# A minibinder against triosephosphate isomerase

The target is triosephosphate isomerase from Candidatus Saccharibacteria.

Target sequence: MNKRLIIANWKMNLTINRASLLAHRLSERIAAKHHVEVVLCPSFLALQSLSLQVDHRKIKLGAQDCYWRDEGPYTGEISATQLRGLASYVIVGHSERRHVFSETDKEIRSKVLFSDRISSL

Starting binder: DDDDDVTVDRYGGALVITILFGGFPDFYVANPDPDEIIFIINFSAPPRDEEAYDRLQEEFIIGLVEAESLEEAEAVIRRAARAYRRLKQ

All structures and binding outcomes here are computer predictions, with none measured in the laboratory.

## The binder's first helix and nearby loops

Trial 1 made four binder substitutions: A30->L, I37->R, E58->Q and L64->K. A30 had no lasting contact, I37 paired its backbone with target K3 and L5, E58 formed a salt bridge with target R29, and L64 lay against target I6. Predicted affinity decreased sharply, and the binder could not be placed reliably. Two new positive charges near target K3 and R4 may have been repelled.

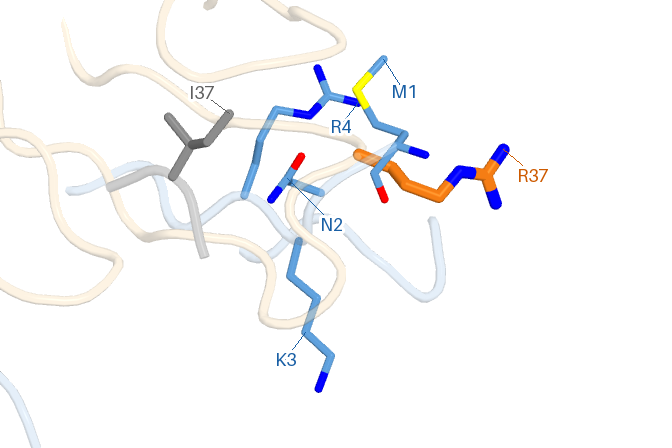
I37->R near target K3 and R4, with the variant overlaid on the earlier pose (old side chain gray, new orange, target residues blue). Each close-up shows one of several predicted models, with close polar atoms joined by dashes; the description keeps to bonds found in a majority of the models.

Trial 2 combined D54->E, R55->E, E59->D and A67->P. D54 and E59 had formed salt bridges with target R18 and R29, R55 sat near the like-charged target R25, and the A67 backbone bonded to target R4. The variant underperformed in silico. Both bridges and the backbone bond survived, so the contacts left the decline unexplained.

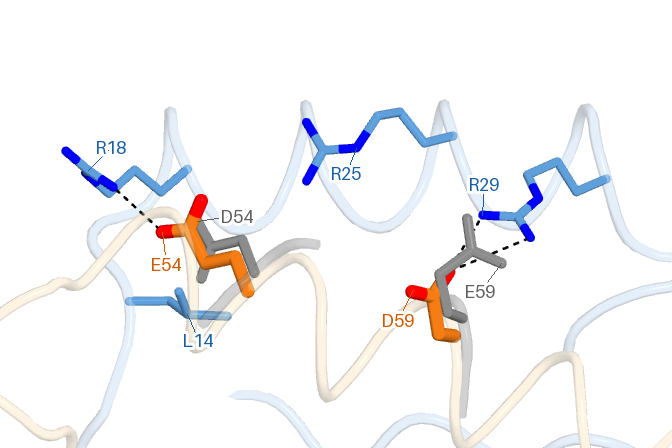
D54->E and E59->D with target L14, R18, R25 and R29.

Trial 3 introduced A30->V, D35->S and E58->G. The D35 backbone had bonded to target N2 and K3, while E58 reached target R25 and R29. The set was predicted to be severely damaging, and no dependable complex emerged. Glycine cannot form a salt bridge and tends to weaken helices, either of which could have contributed.

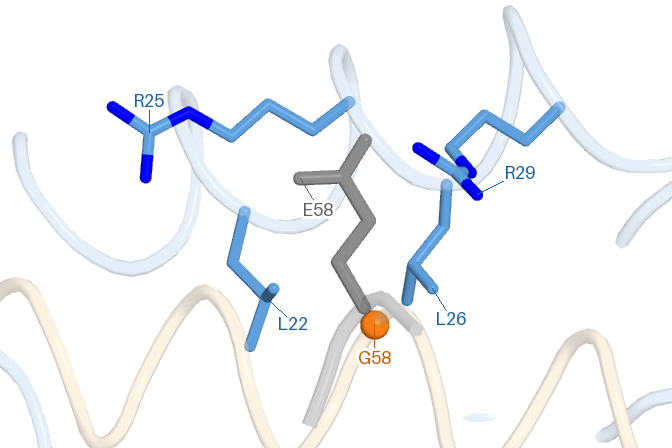
E58->G with target L22, R25, L26 and R29.

Trial 4 tested F24->Y, Y28->M, D35->Y and E50->Q. F24 had grazed target S95 and E96, Y28 had no stable partner, D35 made the backbone bonds just described, and E50 bridged to target R18. The ranking was essentially unchanged, and the starting design was kept. Y24 met target H99, and Y35 lay along target K3 to L5. Q50 hydrogen-bonded to R18, suggesting that a charge there was dispensable.

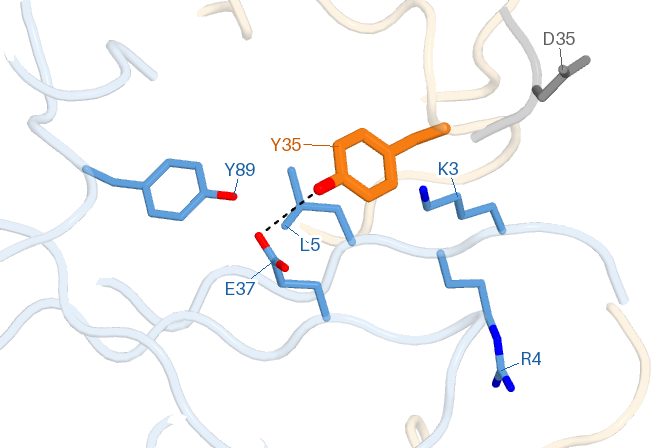
D35->Y near target K3, R4, L5 and E37, with the old binder overlaid on the new pose.

Trial 5 made V29->P, A30->I and I62->V. V29 had brushed target L121, A30 was free, and I62 rested on target L26, R29 and I30. Predicted affinity increased, and this became the working design. Binder I30 reached target V112 and S120, while V62 retained only R29. The added nonpolar contact may have helped, as may a loop stiffened by proline.

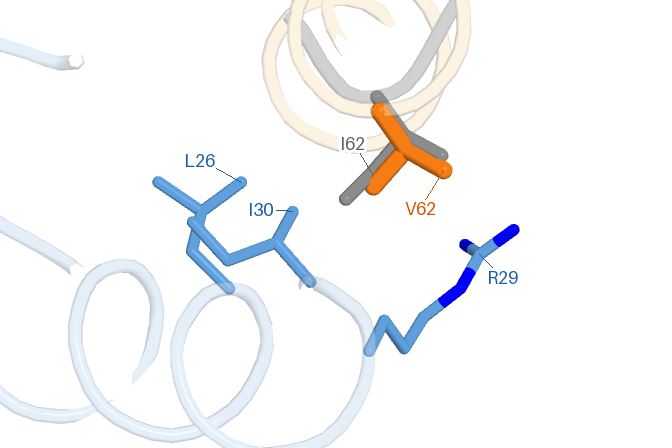
I62->V with target L26, R29 and I30.

Trial 6 added D33->E, A45->E, E50->L and A80->S. D33 had only skimmed target K3, E50 bridged to target R18, and neither alanine engaged the target. The variant outperformed the working design in silico and replaced it. The longer E33 formed a salt bridge with K3, and L50 stayed against R18. Leucine can cover the nonpolar stem of an arginine, which perhaps made up for the lost charge pair.

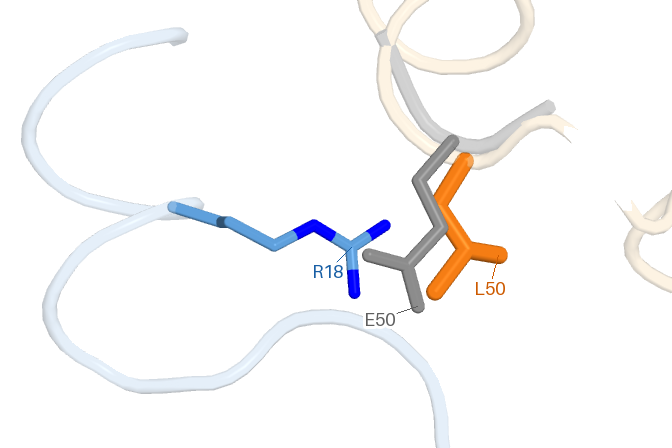
E50->L beside target R18.

Trial 7 brought D54->P, R55->D, L64->D and E66->D. D54 had bridged to target R18, R55 neighbored target R25, L64 covered target I6, and E66 lightly touched target R4, R29 and K33. These were predicted to destabilize the complex greatly, leaving its geometry uncertain. A proline within the helix and a charge facing I6 were both plausible causes.

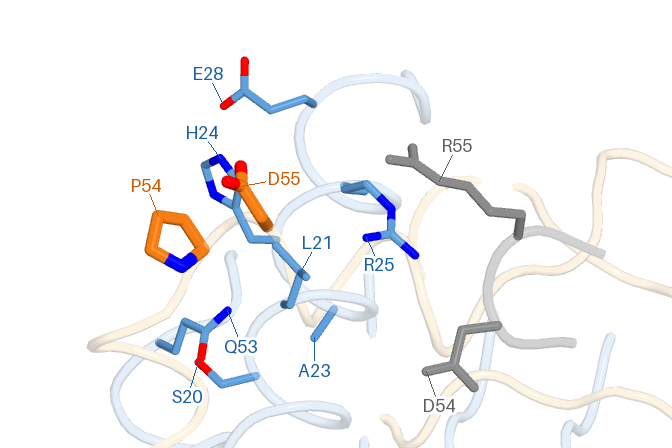
D54->P and R55->D near target L21, H24 and R25, with the variant overlaid on the earlier pose.

## The paired strand and its flanking contacts

Trial 8 made F39->M, I40->W, F43->Y and E58->Q. F39 had pressed against target R4 and I6, I40 grazed target I7, F43 lay on target A8 and W10, and E58 bridged to target R25 and R29. The design ranked worse. Strand pairing held, and W40 and Y43 found additional partners, but Y43 left A8 and Q58 formed neither bridge. The extra bulk apparently did not repay those losses.

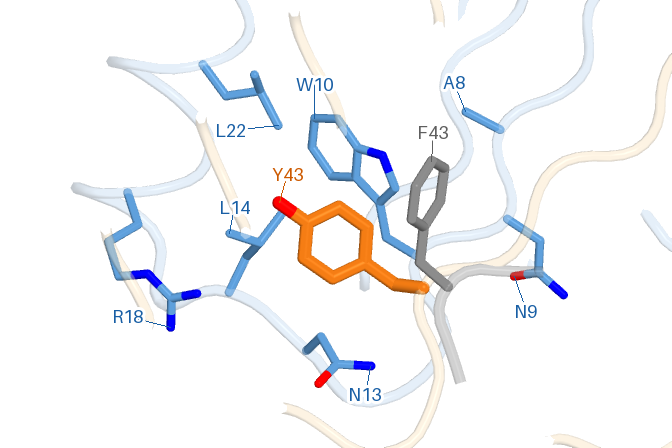
F43->Y with target A8, W10, N13, L14 and L22.

Trial 9 combined D26->E, D54->S, E58->D and E59->K. D26 had hydrogen-bonded to target S95, and the other three paired with target R18, R25 and R29. Predicted affinity fell steeply. E26 gained a salt bridge to target K11 and D58 still reached R29, but S54 and K59 lost their bridges. A poorer charge match with the target's arginine-rich helix was the likely reason.

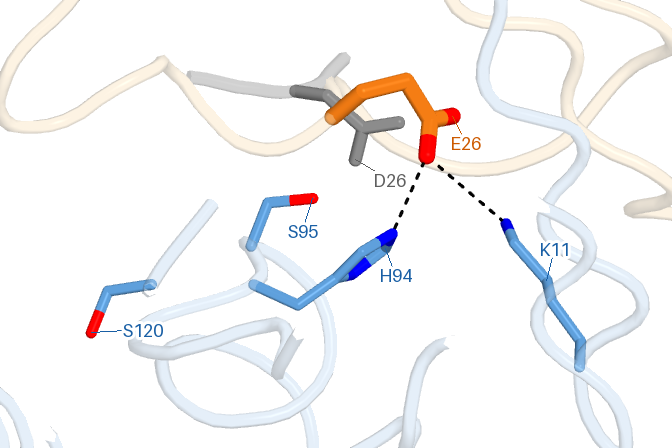
D26->E with target K11, H94, S95 and S120.

Trial 10 tested F27->P, Y28->F, P34->E and I38->V. F27 and, more faintly, Y28 had touched target L121, P34 had no partner, and I38 rested on target L5. The set was predicted to be advantageous and was carried forward. The E34 backbone bonded to target N2, D35 paired with target K3, and V38 kept L5, although the E33 bridge disappeared. P27 and F28 made no lasting contact, so the benefit may have come from a better-seated entrance to the strand.

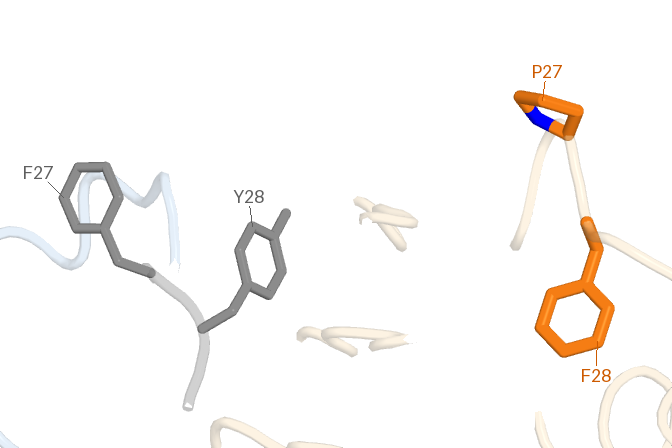
F27->P and Y28->F, with the old binder overlaid on the new pose and no target residue near enough to draw.

Trial 11 introduced Y11->E, I37->N, I40->K and Y53->W. Y11 had covered target V112 and L113, I37 target N2, and I40 target F114, while Y53 brushed target N13. The substitutions were predicted to be tolerated, without displacing the working design. The binder shifted and lost those contacts, but N37 kept its backbone pairing. New contacts, including binder F28 against target I91, may have compensated.

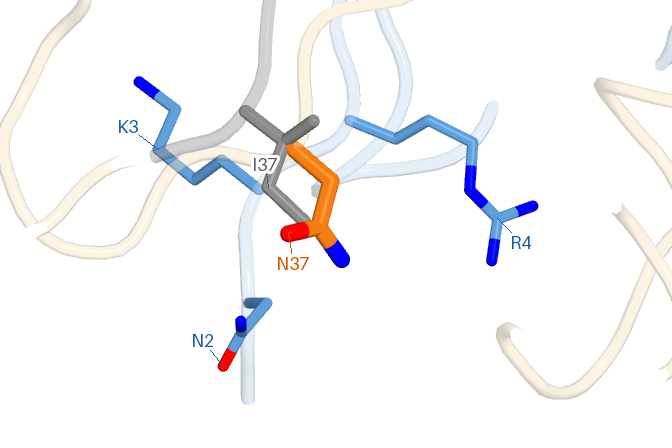
I37->N with target N2, K3 and R4.

Trial 12 restored four starting residues: E34->P, L50->E, V62->I and S80->A. E34 had bonded to target N2, L50 and V62 touched target R18 and R29, and S80 had no contact. The reversal underperformed in silico. E50 regained its salt bridge and I62 its broader packing, yet the backbone bonds at binder positions 34 and 35 vanished. Proline has no amide hydrogen and restricts the backbone, which could explain that loss.

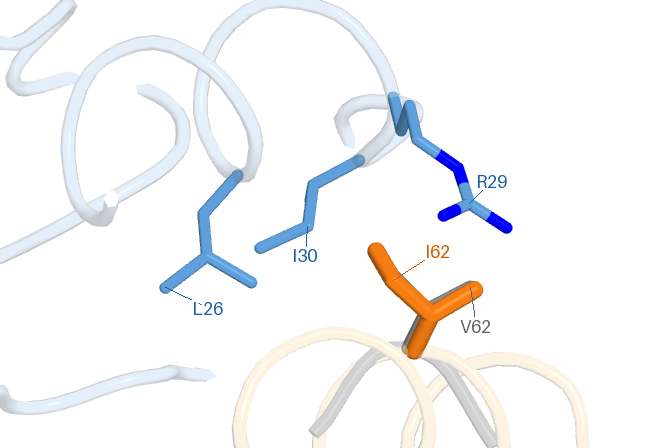
V62->I with target L26, R29 and I30.

## The nonpolar center of the interface

Trial 13 made V16->F, V38->W, L64->Y and V65->Y. V16 had touched target F114 and V38 target L5, while L64 and V65 both covered target I6 and bonded through their backbones to target R4. The variant ranked far worse. It adopted a different pose in which neither tyrosine held the target, suggesting that the original site could not accommodate all four rings.

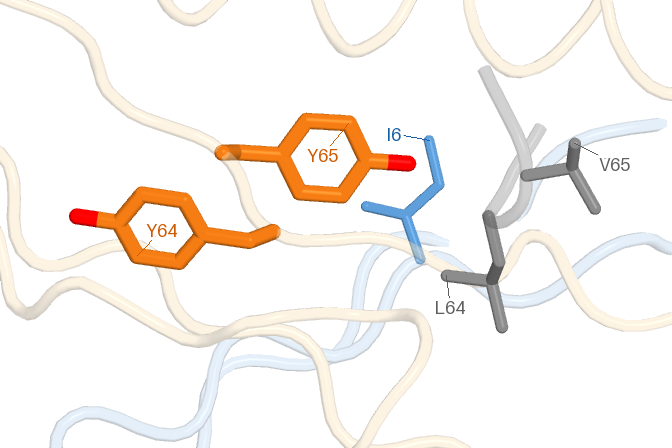
V65->Y and L64->Y near target I6, with the old binder overlaid on the new pose.

Trial 14 combined E36->G, I37->T, F39->W and V65->T. E36 had leaned on target K3, I37 on N2, F39 on R4 and I6, and V65 on I6, I30 and V36. A large decrease in predicted affinity followed. The pose shifted, G36 scarcely reached the target, and T65 lost I6 and the bond to R4. A more flexible strand and a hydroxyl in a nonpolar patch may both have been costly.

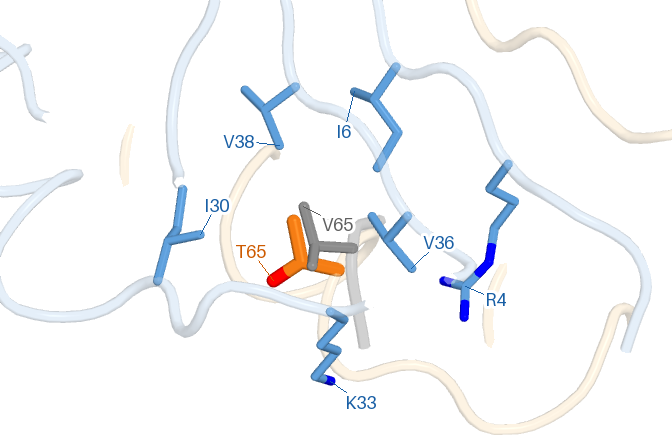
V65->T with target R4, I6, I30, K33, V36 and V38.

Trial 15 tested I37->Q, F39->E, F43->W and E58->F. The first three had paired along target K3 to N9, with the phenylalanines covering target I6, A8 and W10, and E58 bridged to target R29. The set was predicted to be highly damaging, and no trustworthy placement resulted. Putting a charge beside I6 while removing one beside R29 probably mismatched both surfaces.

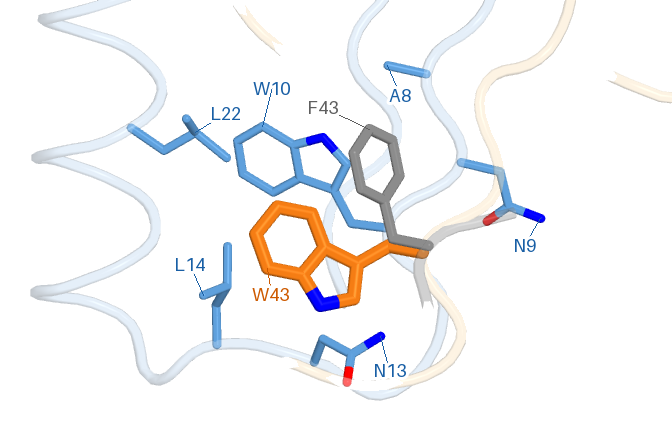
F43->W with target A8, N9, W10, N13, L14 and L22.

Trial 16 introduced F43->M, L50->G, I61->V and A67->G. The old residues had touched target A8 and W10, R18, L26 and R4, respectively. Predicted affinity held about level, and the working design stayed. In a shifted pose, M43 still met W10, V61 kept L26, and both glycines made backbone bonds. These positions appeared to accept smaller residues, perhaps helped by new contacts from binder F28 and P29.

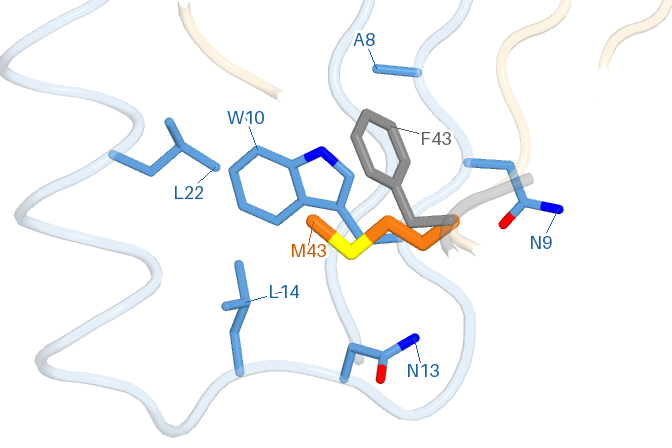
F43->M with target A8, N9, W10, N13, L14 and L22.

Trial 17 made Y11->S, I37->L, V38->I and F39->W. Y11 had lain on target V112 and L113, and the three strand residues on target N2, L5, and R4 with I6. The design underperformed badly in silico. The strand stayed paired but the binder moved, S11 lost contact, and binder Q57 and V65 released target W10 and I6. Tryptophan at position 39 had also accompanied a shift in trial 14, so its bulk was a suspect.

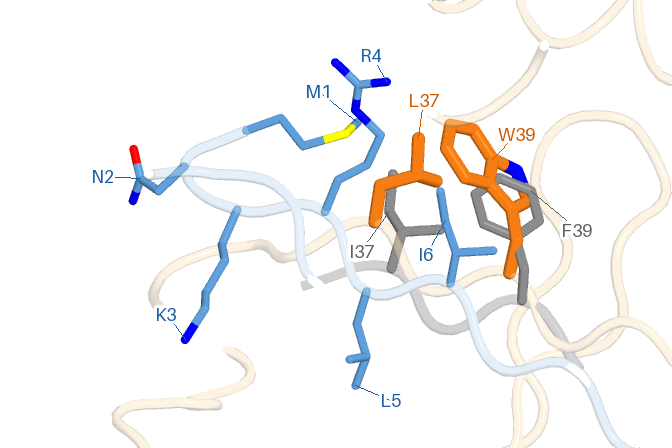
F39->W and I37->L with target M1 through I6.

Trial 18 combined V16->A, E34->D, I40->S and I61->L. V16 and I40 had shared target F114, E34 bonded to target N2, and I61 touched target L26. These were predicted to destabilize the complex markedly. L61 added target A8, but D34 lost its bond and neither A16 nor S40 reached F114. Uncovering that ring while loosening the strand entrance may have outweighed the gain.

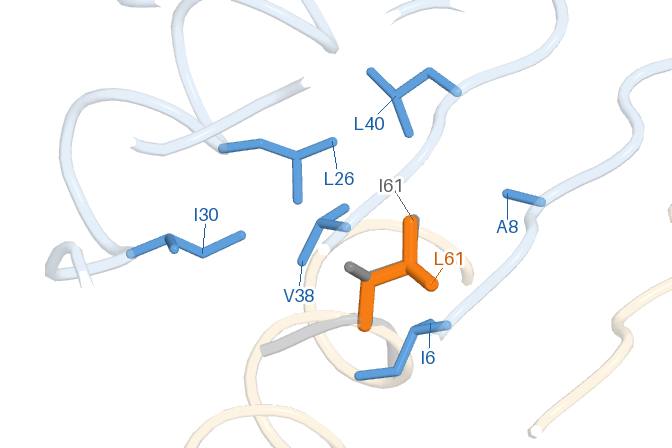
I61->L with target I6, A8, L26, I30, V38 and L40.

## The complete interface

The best design came from trial 10 and carried the substitutions of trials 5, 6 and 10. It ranked far better than the start, with a confidently modelled interface.

Final binder: DDDDDVTVDRYGGALVITILFGGFPDPFPINPEEDEIVFIINFSEPPRDLEAYDRLQEEFIVGLVEAESLEEAEAVIRRSARAYRRLKQ

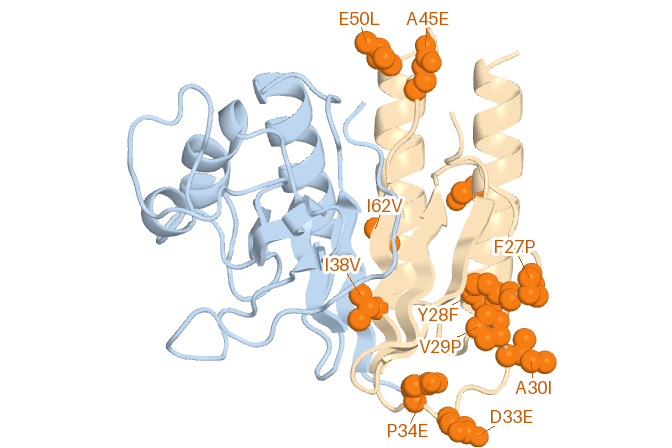
The final complex, with the target pale blue, the binder pale orange and side chains differing from the start as orange spheres.

Because substitutions always came in groups, the preferences at single positions remain inferences. The predictions favor a binder strand paired with target K3, L5, I7 and N9, entered through a loop with glutamate rather than proline at binder position 34. They favor nonpolar cover for target I6 from binder F39, L64 and V65, for L26 from I61, for W10 from F43 or possibly methionine, and for F114 from V16 and I40.

Along the target's helix, they favor acidic binder residues D54, E58 and E59 facing R18, R25 and R29, while position 50 needs no charge. They disfavor removing those acids, putting proline within the binder's helix, placing tryptophan at position 39, and introducing charged, polar or bulkier side chains at positions 64 and 65.